# An antibody Fv against a bacterial DUF3806 protein

A loop phenylalanine, directly after a glutamate and an aspartate, marked the site bound in this study. The target was a bacterial DUF3806 domain-containing protein, possibly one domain of it. All structures were computed, and every effect on binding was judged from a prediction rather than measured.

Target sequence: MKAQVTFETDFFQPVAGEEEKTNPGRFGQALAEWLQTQLRKRGVEVEGIIPEDFGWVVMVSRRPFMLWLGCGNTDGSTTEWSIFPVAEPSLLQRLFKPQTIRPAVDALWEHVKAIVPSIPLVRGITWE

Starting Fv: VH: QVQLVQSGAEVKKPGASVKVSCKASGYTFTDYWMNWVRQAPGQGLEWIGVINPEEDEFWLDQKFKDRVTITVDKSTSTAYMELSSLRSEDTAVYYCARKRQRRSPFDYWGQGTLVTVSS VL: EIVLTQSPATLSLSPGERATLSCRASESLSRPIGKFLNWFQQKPGQPPKLLIHAASSLHSGVPSRFSGSGSGTDFTLTISSLEPEDFAVYFCQQNLKYPPTFGGGTKVEIK

This is the structural model for those sequences.
């Protein structure tokens, strides 16, 4: 799955101390927290948010496979953001069928498509 | 200064098991993920698995799922990898390698442990 | 899993020459937030050493003669002027999706 969305907004600001968990110029905590809240309002279970070198992960599920949203800013920008979904094998090394991954990723992405336009001050939404 | 010191070389017969240790120092052990990667003689690198010591969360490559156990001992800052049902093609140098986050690069590696499987 | 194909397998060059090493991925490693491709150097009897992360970011202590570039599925490691200590094997590695995977390597050897 290679879906992604890029958009601009001034709504999400760097959080104090965030760059120490990611890297200098790599933000996304406010966006991840917002996504977690909006997904939960839509009935999607979200385990939490996790920092990464590129930004932040919204961890949706660890079973039967890992399903998450990556999110962050582009090139140090505090106004340009992107979100992309990822699915990958879980900690349980059971055989799972690839056909179960695609419907789950698509369902998650439909939620993202519904909530991204509702971001305050959002503009320039580009879906891929 | 960050150091990853691995246990010494092992010679094993087919069907046996081997447990390789990797003792970490110079950083907070639970702040970093620990990976295991192997390299057969003259070959490329093959990822085996990773463990997050903070949450005891791990992933294993499907190729090893039934034969590998990855564990940590937080009190000694030591990671372990046990490979069972050894075969001759398991002859390789086994490395531990740390990373800061789930998607970070492998920034420090142990010196390697040669495991030789011969009949 | 994501397959990485490196070329050439061997690059025979003299000190002072430019080395250009290629890594091709079976799917895009680029996202707007970053590029998920790393480069490692390995000398005989030693573990791999991180050179470049995020396609183009030099790891701490790596000389500026090393550079990385590329996007999508095509990535390049360049050594602008080879030093004697640069003759080694170089691996690319992706960290977008588990399992992380490595290329087969490019050996840079003295001509």
């Amino acid at each position: 799955m290679k879906a992604q969305v890029t958009f601009e907004t001034d709504f999400f600001q760097p959080v104090a101390g965030e760059e120490e968990k990611t890297n200098p110029g790599r933000f996304g905590q406010a966006l991840a927290e917002w996504l977690q809240t909006q997904l939960r309002k839509r009935g999607v279970e979200v385990e939490g948010i996790i920092p990464e070198d590129f930004g932040w992960v919204v961890m949706v599920s660890r079973r039967p496979f890992m399903l998450w949203l990556g999110c962050g800013n582009t090139d140090g920008s505090t106004t340009e953001w992107s979100i992309f979904p990822v699915a990958e094998p879980s900690l349980l090394q059971r055989l799972f069928k690839p056909q179960t991954i695609r419907p789950a990723v698509d369902a998650l992405w439909e939620h993202v498509k519904a909530i991204v336009p509702s971001i305050p001050l959002v503009r320039g939404i580009t879906w891929e | 200064q960050v150091q990853l010191v691995q246990s010494g070389a092992e010679v094993k017969k087919p069907g046996a098991s081997v447990k390789v240790s990797c003792k970490a120092s110079g950083y907070t052990f639970t702040d970093y993920w620990m990976n295991w990667v192997r390299q057969a003689p003259g070959q490329g690198l093959e990822w085996i698995g990773v463990i997050n010591p903070e949450e005891d969360e791990f992933w294993l490559d499907q190729k090893f799922k039934d034969r590998v156990t990855i564990t940590v001992d937080k009190s000694t800052s030591t990671a372990y990898m046990e490979l069972s049902s050894l075969r001759s093609e398991d002859t390789a140098v086994y490395y531990c390698a740390r990373k800061r986050q789930r998607r970070s690069p492998f920034d420090y590696w142990g010196q390697g442990t040669l495991v030789t499987v011969s009949s | 899993e994501i397959v990485l194909t490196q070329s050439p397998a061997t690059l025979s060059l003299s000190p002072g020459e430019r080395a250009t090493l290629s890594c091709r991925a079976s799917e895009s490693l680029s996202r707007p937030i970053g590029k998920f491709l790393n480069w490692f150097q390995q000398k005989p009897g030693q573990p791999p050493k991180l050179l470049i992360h995020a396609a183009s970011s030099l790891h701490s202590g790596v000389p500026s003669r090393f550079s990385g570039s590329g996007s999508g599925t095509d990535f390049t490691l360049t050594i602008s002027s080879l030093e004697p200590e640069d003759f080694a094997v170089y691996f690319c590695q992706q960290n977008l999706k588990y399992p992380p995977t490595f290329g087969g390597g490019t050996k840079v050897e003295i001509k």

HC and LC denote the antibody's heavy and light chains, each numbered sequentially, and unlabelled residues are the target's. Each design was made from, and compared with, the best so far, called the reference.

## CDR-H3 and CDR-L1 around E52, D53 and F54

The first design changed R to L at HC position 102, where arginine lay near the like-charged R62. The binder bearing it was predicted to stick far better and became the reference. The leucine only grazed E52, and HC Q101 gained contact with P51. The like-charge pairing was gone, but the contacts did not establish that as the cause.

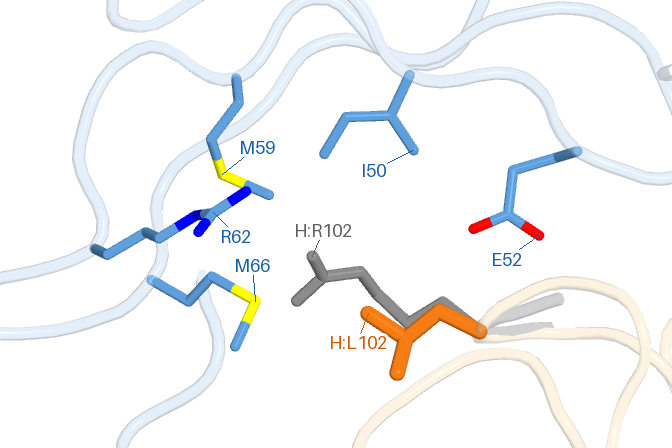
HC R102L near target E52 and R62, with the old side chain gray, the new one orange and target residues blue. The close-ups each come from a single predicted structure, whose polar contacts are dashed; the text follows the consensus of the predictions, so the two can differ.

Next came I to Y at LC position 33. Isoleucine had nestled against F54, C71, G72 and F84, with a backbone hydrogen bond to R26. The model expected binding to fall sharply. No reliable pose emerged, perhaps because tyrosine was too large for this nonpolar patch.

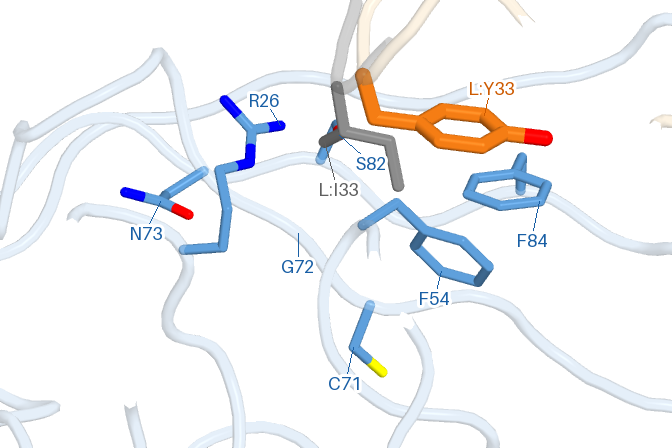
LC I33Y beside target F54, C71, G72 and F84.

G to A at LC position 34 replaced a residue with no consistent target contact. Predicted affinity increased, and the mutation was kept. Alanine rested against F54, probably adding nonpolar contact and perhaps steadying the loop.

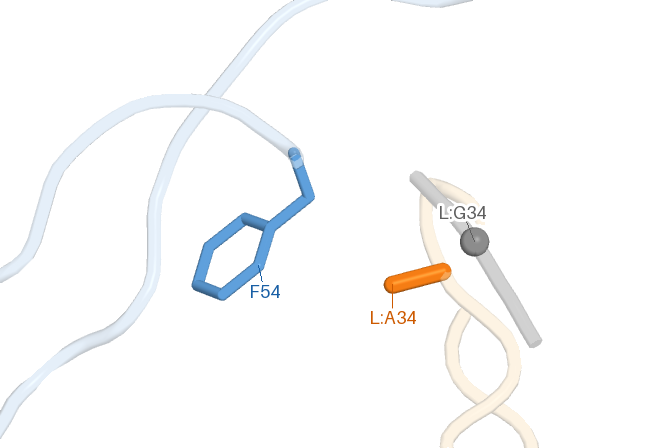
LC G34A beside target F54.

S to T at HC position 104 altered a hydrogen-bond partner of D53. With it, modelled binding was greatly weakened. Threonine pressed against E52 and D53 without that bond, while HC R100 lost its bonds to E20, T22 and N23. The extra methyl apparently disturbed a closely fitted polar network.

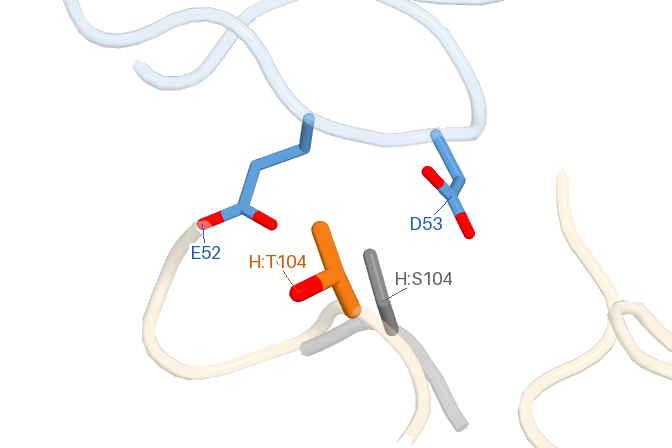
HC S104T beside target E52 and D53.

One design paired R to H at HC position 100 with F to V at LC position 36. Arginine had hydrogen-bonded to N23 and the backbone of E20, K21 and T22, and formed a salt bridge with D53. Phenylalanine had lain against F54 and F84. The model suggested that the pair severely hindered recognition. The pose shifted and neither replacement held a contact. Both were probably too short, though their effects could not be separated.

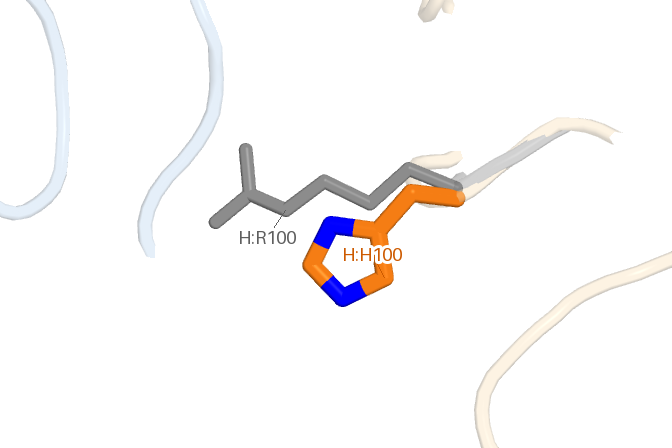
HC R100H, with the old binder laid onto the new pose and no target residue close enough to draw.

## The middle of CDR-H3

L to R at HC position 102 restored the original residue in place of the leucine grazing E52. This binder was predicted to stick about as well as the reference, and leucine stayed. Arginine again approached R62, so repulsion alone could not explain the earlier gain. The background now included LC A34, but the contacts left the discrepancy unresolved.

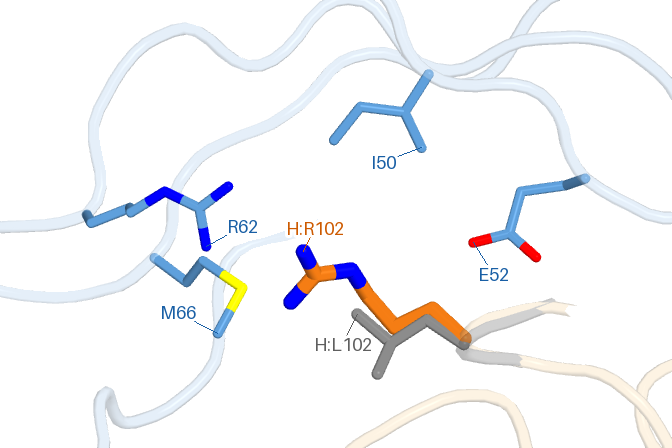
HC L102R near target E52 and R62.

L to Y at HC position 102 was then combined with R to I at HC position 103. Leucine had little contact, whereas arginine lay against W68, hydrogen-bonded to E52 through its backbone and formed salt bridges with E52 and E88. Binding was expected to fall steeply. Tyrosine reached M59 and M66, and isoleucine touched E52 and W68. The lost salt bridges plausibly outweighed the added packing.

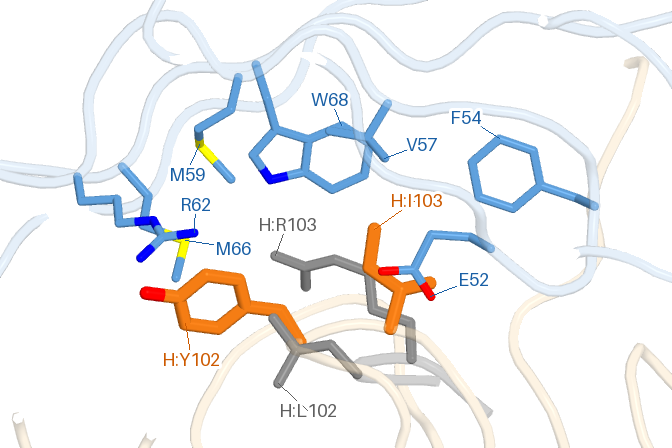
HC L102Y and R103I among target E52, M59, M66 and W68.

R to I at HC position 103 was also made alone, replacing that partner of E52, W68 and E88. Predicted affinity decreased. Isoleucine packed against E52, F54 and W68 without salt bridges, and HC S104 lost its bond to D53. Nonpolar contact seemed a poor substitute for positive charge between the glutamates.

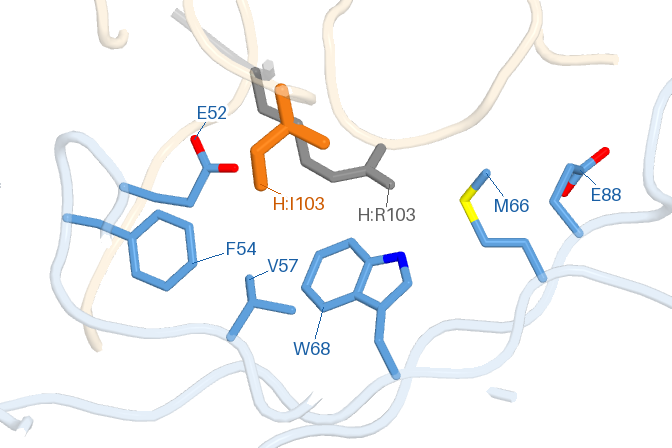
HC R103I among target E52, F54, W68 and E88.

Another design changed Q to R at HC position 101 and R to K at HC position 103. Glutamine had bonded to the K21 backbone and touched P51 and E52, while arginine bridged E52 and E88. Modelled binding improved, and both mutations entered the reference. HC R101 retained glutamine's contacts, HC K103 kept the E88 salt bridge, and the HC L102 backbone gained a bond to E52. Extra positive charge may have suited this acidic stretch, but neither mutation was tested alone.

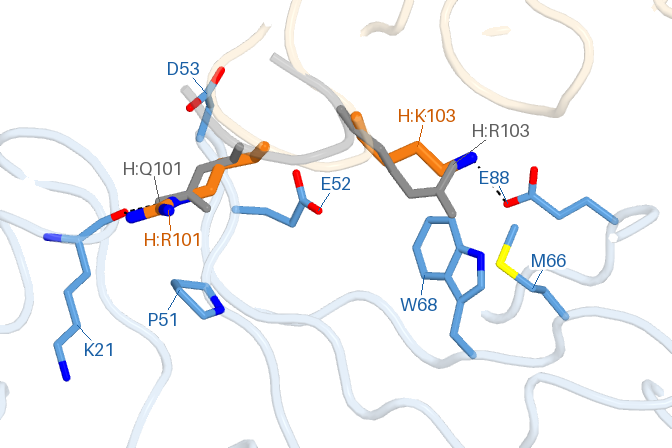
HC Q101R and R103K near target K21, E52, W68 and E88.

## CDR-H2 and the light-chain loops

F to T at HC position 58 accompanied Y to I at LC position 98. Phenylalanine had no stable contact, while tyrosine touched M66 and bonded to E88 through its backbone. The model suggested little effect on recognition, so the reference stood. Threonine brushed L91, and isoleucine kept the backbone bond, which likely needed no particular side chain.

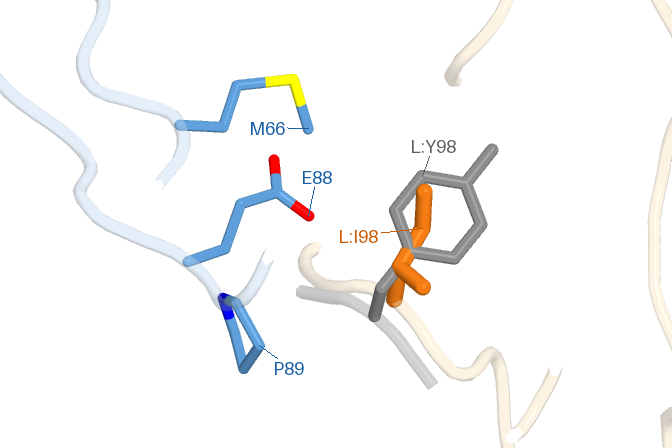
LC Y98I near target M66 and E88.

P to S at LC position 32 came with A to Q at LC position 34. Proline had touched Q4 and S82, and alanine F54. The binder was predicted to stick about as well as the unchanged reference. Serine made a backbone hydrogen bond to Q4 and glutamine still met F54, suggesting room for some variation here.

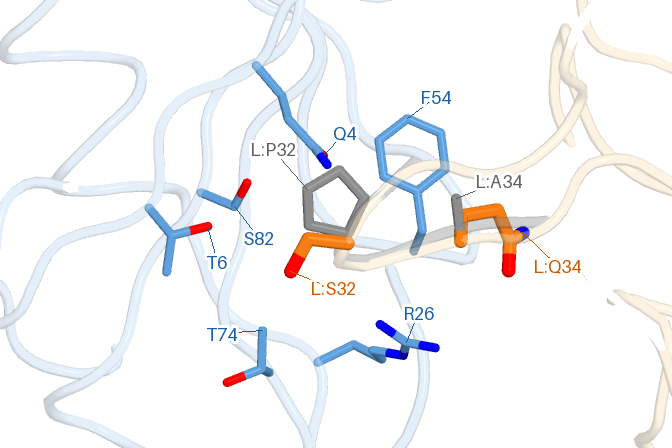
LC P32S and A34Q near target Q4, F54 and S82.

## The CDR-H3 arginines and the start of CDR-L1

R to Y was introduced at both HC positions 100 and 101. These arginines had bonded to the E20–T22 backbone, with HC R100 also engaging N23 and D53. The model expected binding to drop heavily. Both tyrosines settled against P51, and HC Y101 also against I50. The rings apparently could not replace arginine's hydrogen bonds and charge.

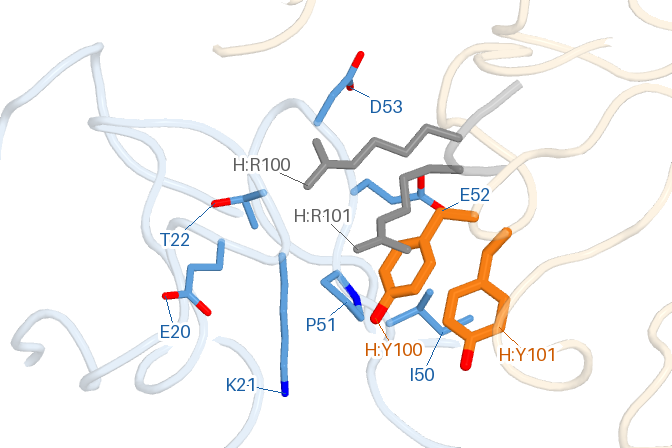
HC R100Y and R101Y near target K21, P51 and D53.

E to R at LC position 27 reversed a charge with no lasting target contact. Computed affinity decreased. Arginine found no partner either, and LC K97 lost contact with E88. The contacts offered no clear explanation.

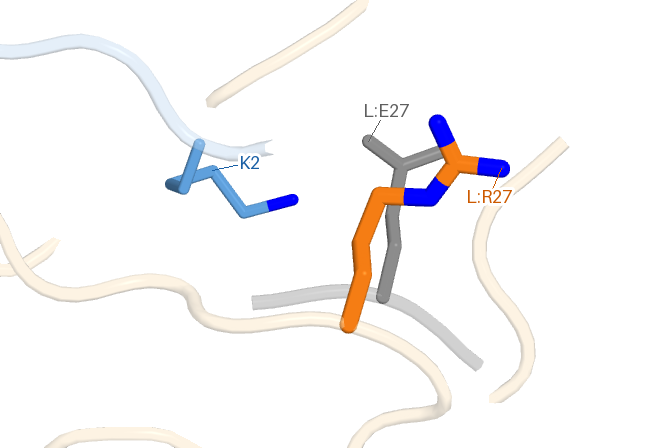
LC E27R near target K2.

## The M66 and W68 surface

F to G at HC position 58 was paired with L to F at HC position 102. The former had no steady contact, and the latter bonded to E52 through its backbone. Predicted binding was weakened. HC F102 kept that bond and reached M66 and W68, while glycine skimmed L92. Glycine may have loosened CDR-H2, or the new ring may have fitted poorly.

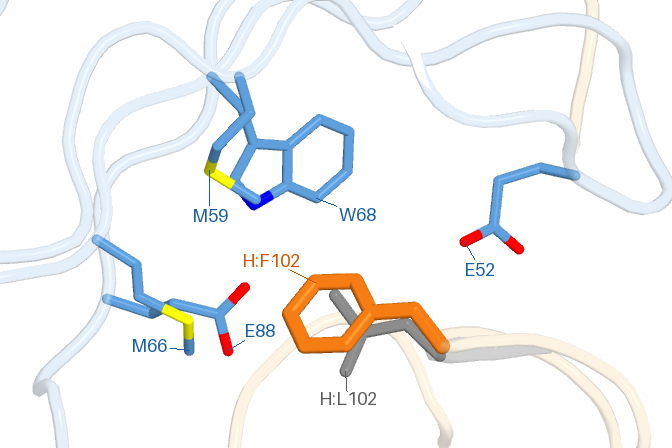
HC L102F beside target E52, M66 and W68.

Y to I at LC position 98 was made by itself, replacing the residue that contacted M66 and E88. The model suggested that recognition was essentially unaffected, and tyrosine stayed. The backbone bond to E88 survived and HC W59 picked up M66, so the ring appeared dispensable.

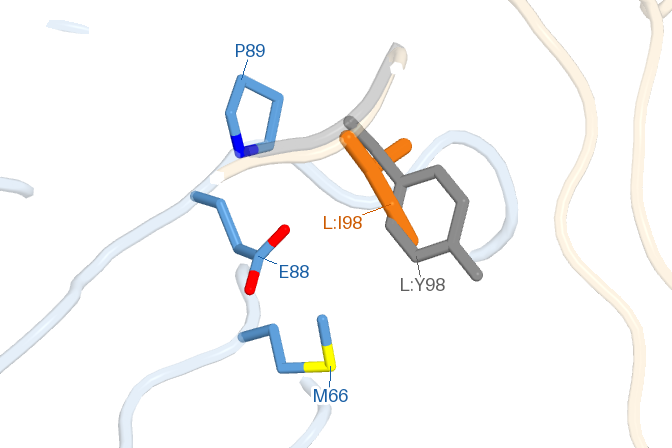
LC Y98I beside target M66, E88 and P89.

R to Q at HC position 101 was combined with K to A at HC position 103. Arginine had engaged K21, P51 and E52, and lysine E52, W68 and E88. This binder was predicted to stick far worse. Glutamine touched I50 and E52 but missed K21, and alanine kept only the backbone bond to E52. Because glutamine had served in earlier references, losing lysine was the likelier cause, though this was not isolated.

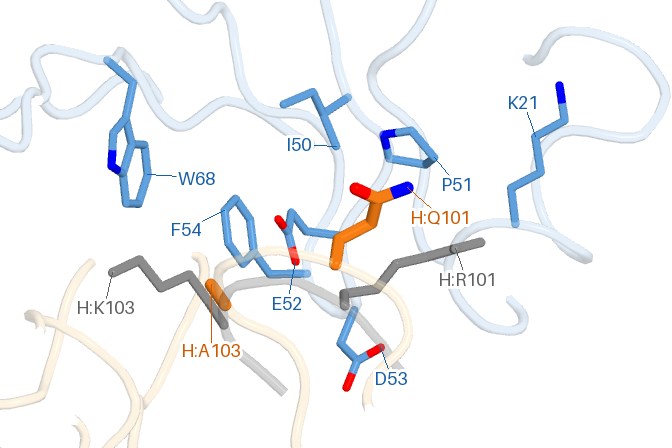
HC R101Q and K103A near target K21, E52 and W68.

## The overall interface

The best design carried HC Q101R, R102L and R103K with LC G34A. It was predicted to bind far better than the start, with a confidently modelled interface.

Final Fv: VH: QVQLVQSGAEVKKPGASVKVSCKASGYTFTDYWMNWVRQAPGQGLEWIGVINPEEDEFWLDQKFKDRVTITVDKSTSTAYMELSSLRSEDTAVYYCARKRRLKSPFDYWGQGTLVTVSS VL: EIVLTQSPATLSLSPGERATLSCRASESLSRPIAKFLNWFQQKPGQPPKLLIHAASSLHSGVPSRFSGSGSGTDFTLTISSLEPEDFAVYFCQQNLKYPPTFGGGTKVEIK

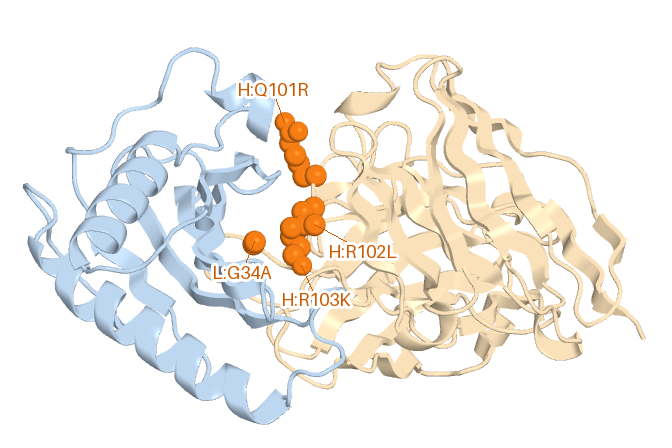
The final complex, with the target pale blue, the binder pale orange and side chains differing from the start as orange spheres.

The predictions favored a positively charged, hydrogen-bonding CDR-H3 against the acidic patch. That meant arginine at HC 100 for E20–N23 and D53, a long basic side chain at HC 103 for E88, and serine at HC 104 for D53. Arginine at HC 101 was favored together with lysine at HC 103. Leucine suited HC 102, although its advantage over arginine was inconsistent.

Around F54, the predictions favored isoleucine at LC 33 and alanine over glycine at LC 34, with phenylalanine retained at LC 36. LC 98 accepted tyrosine or isoleucine. The changes to avoid were tyrosine at LC 33, threonine at HC 104, arginine at LC 27, and trading the charged contacts of HC 100 and 103 for nonpolar packing.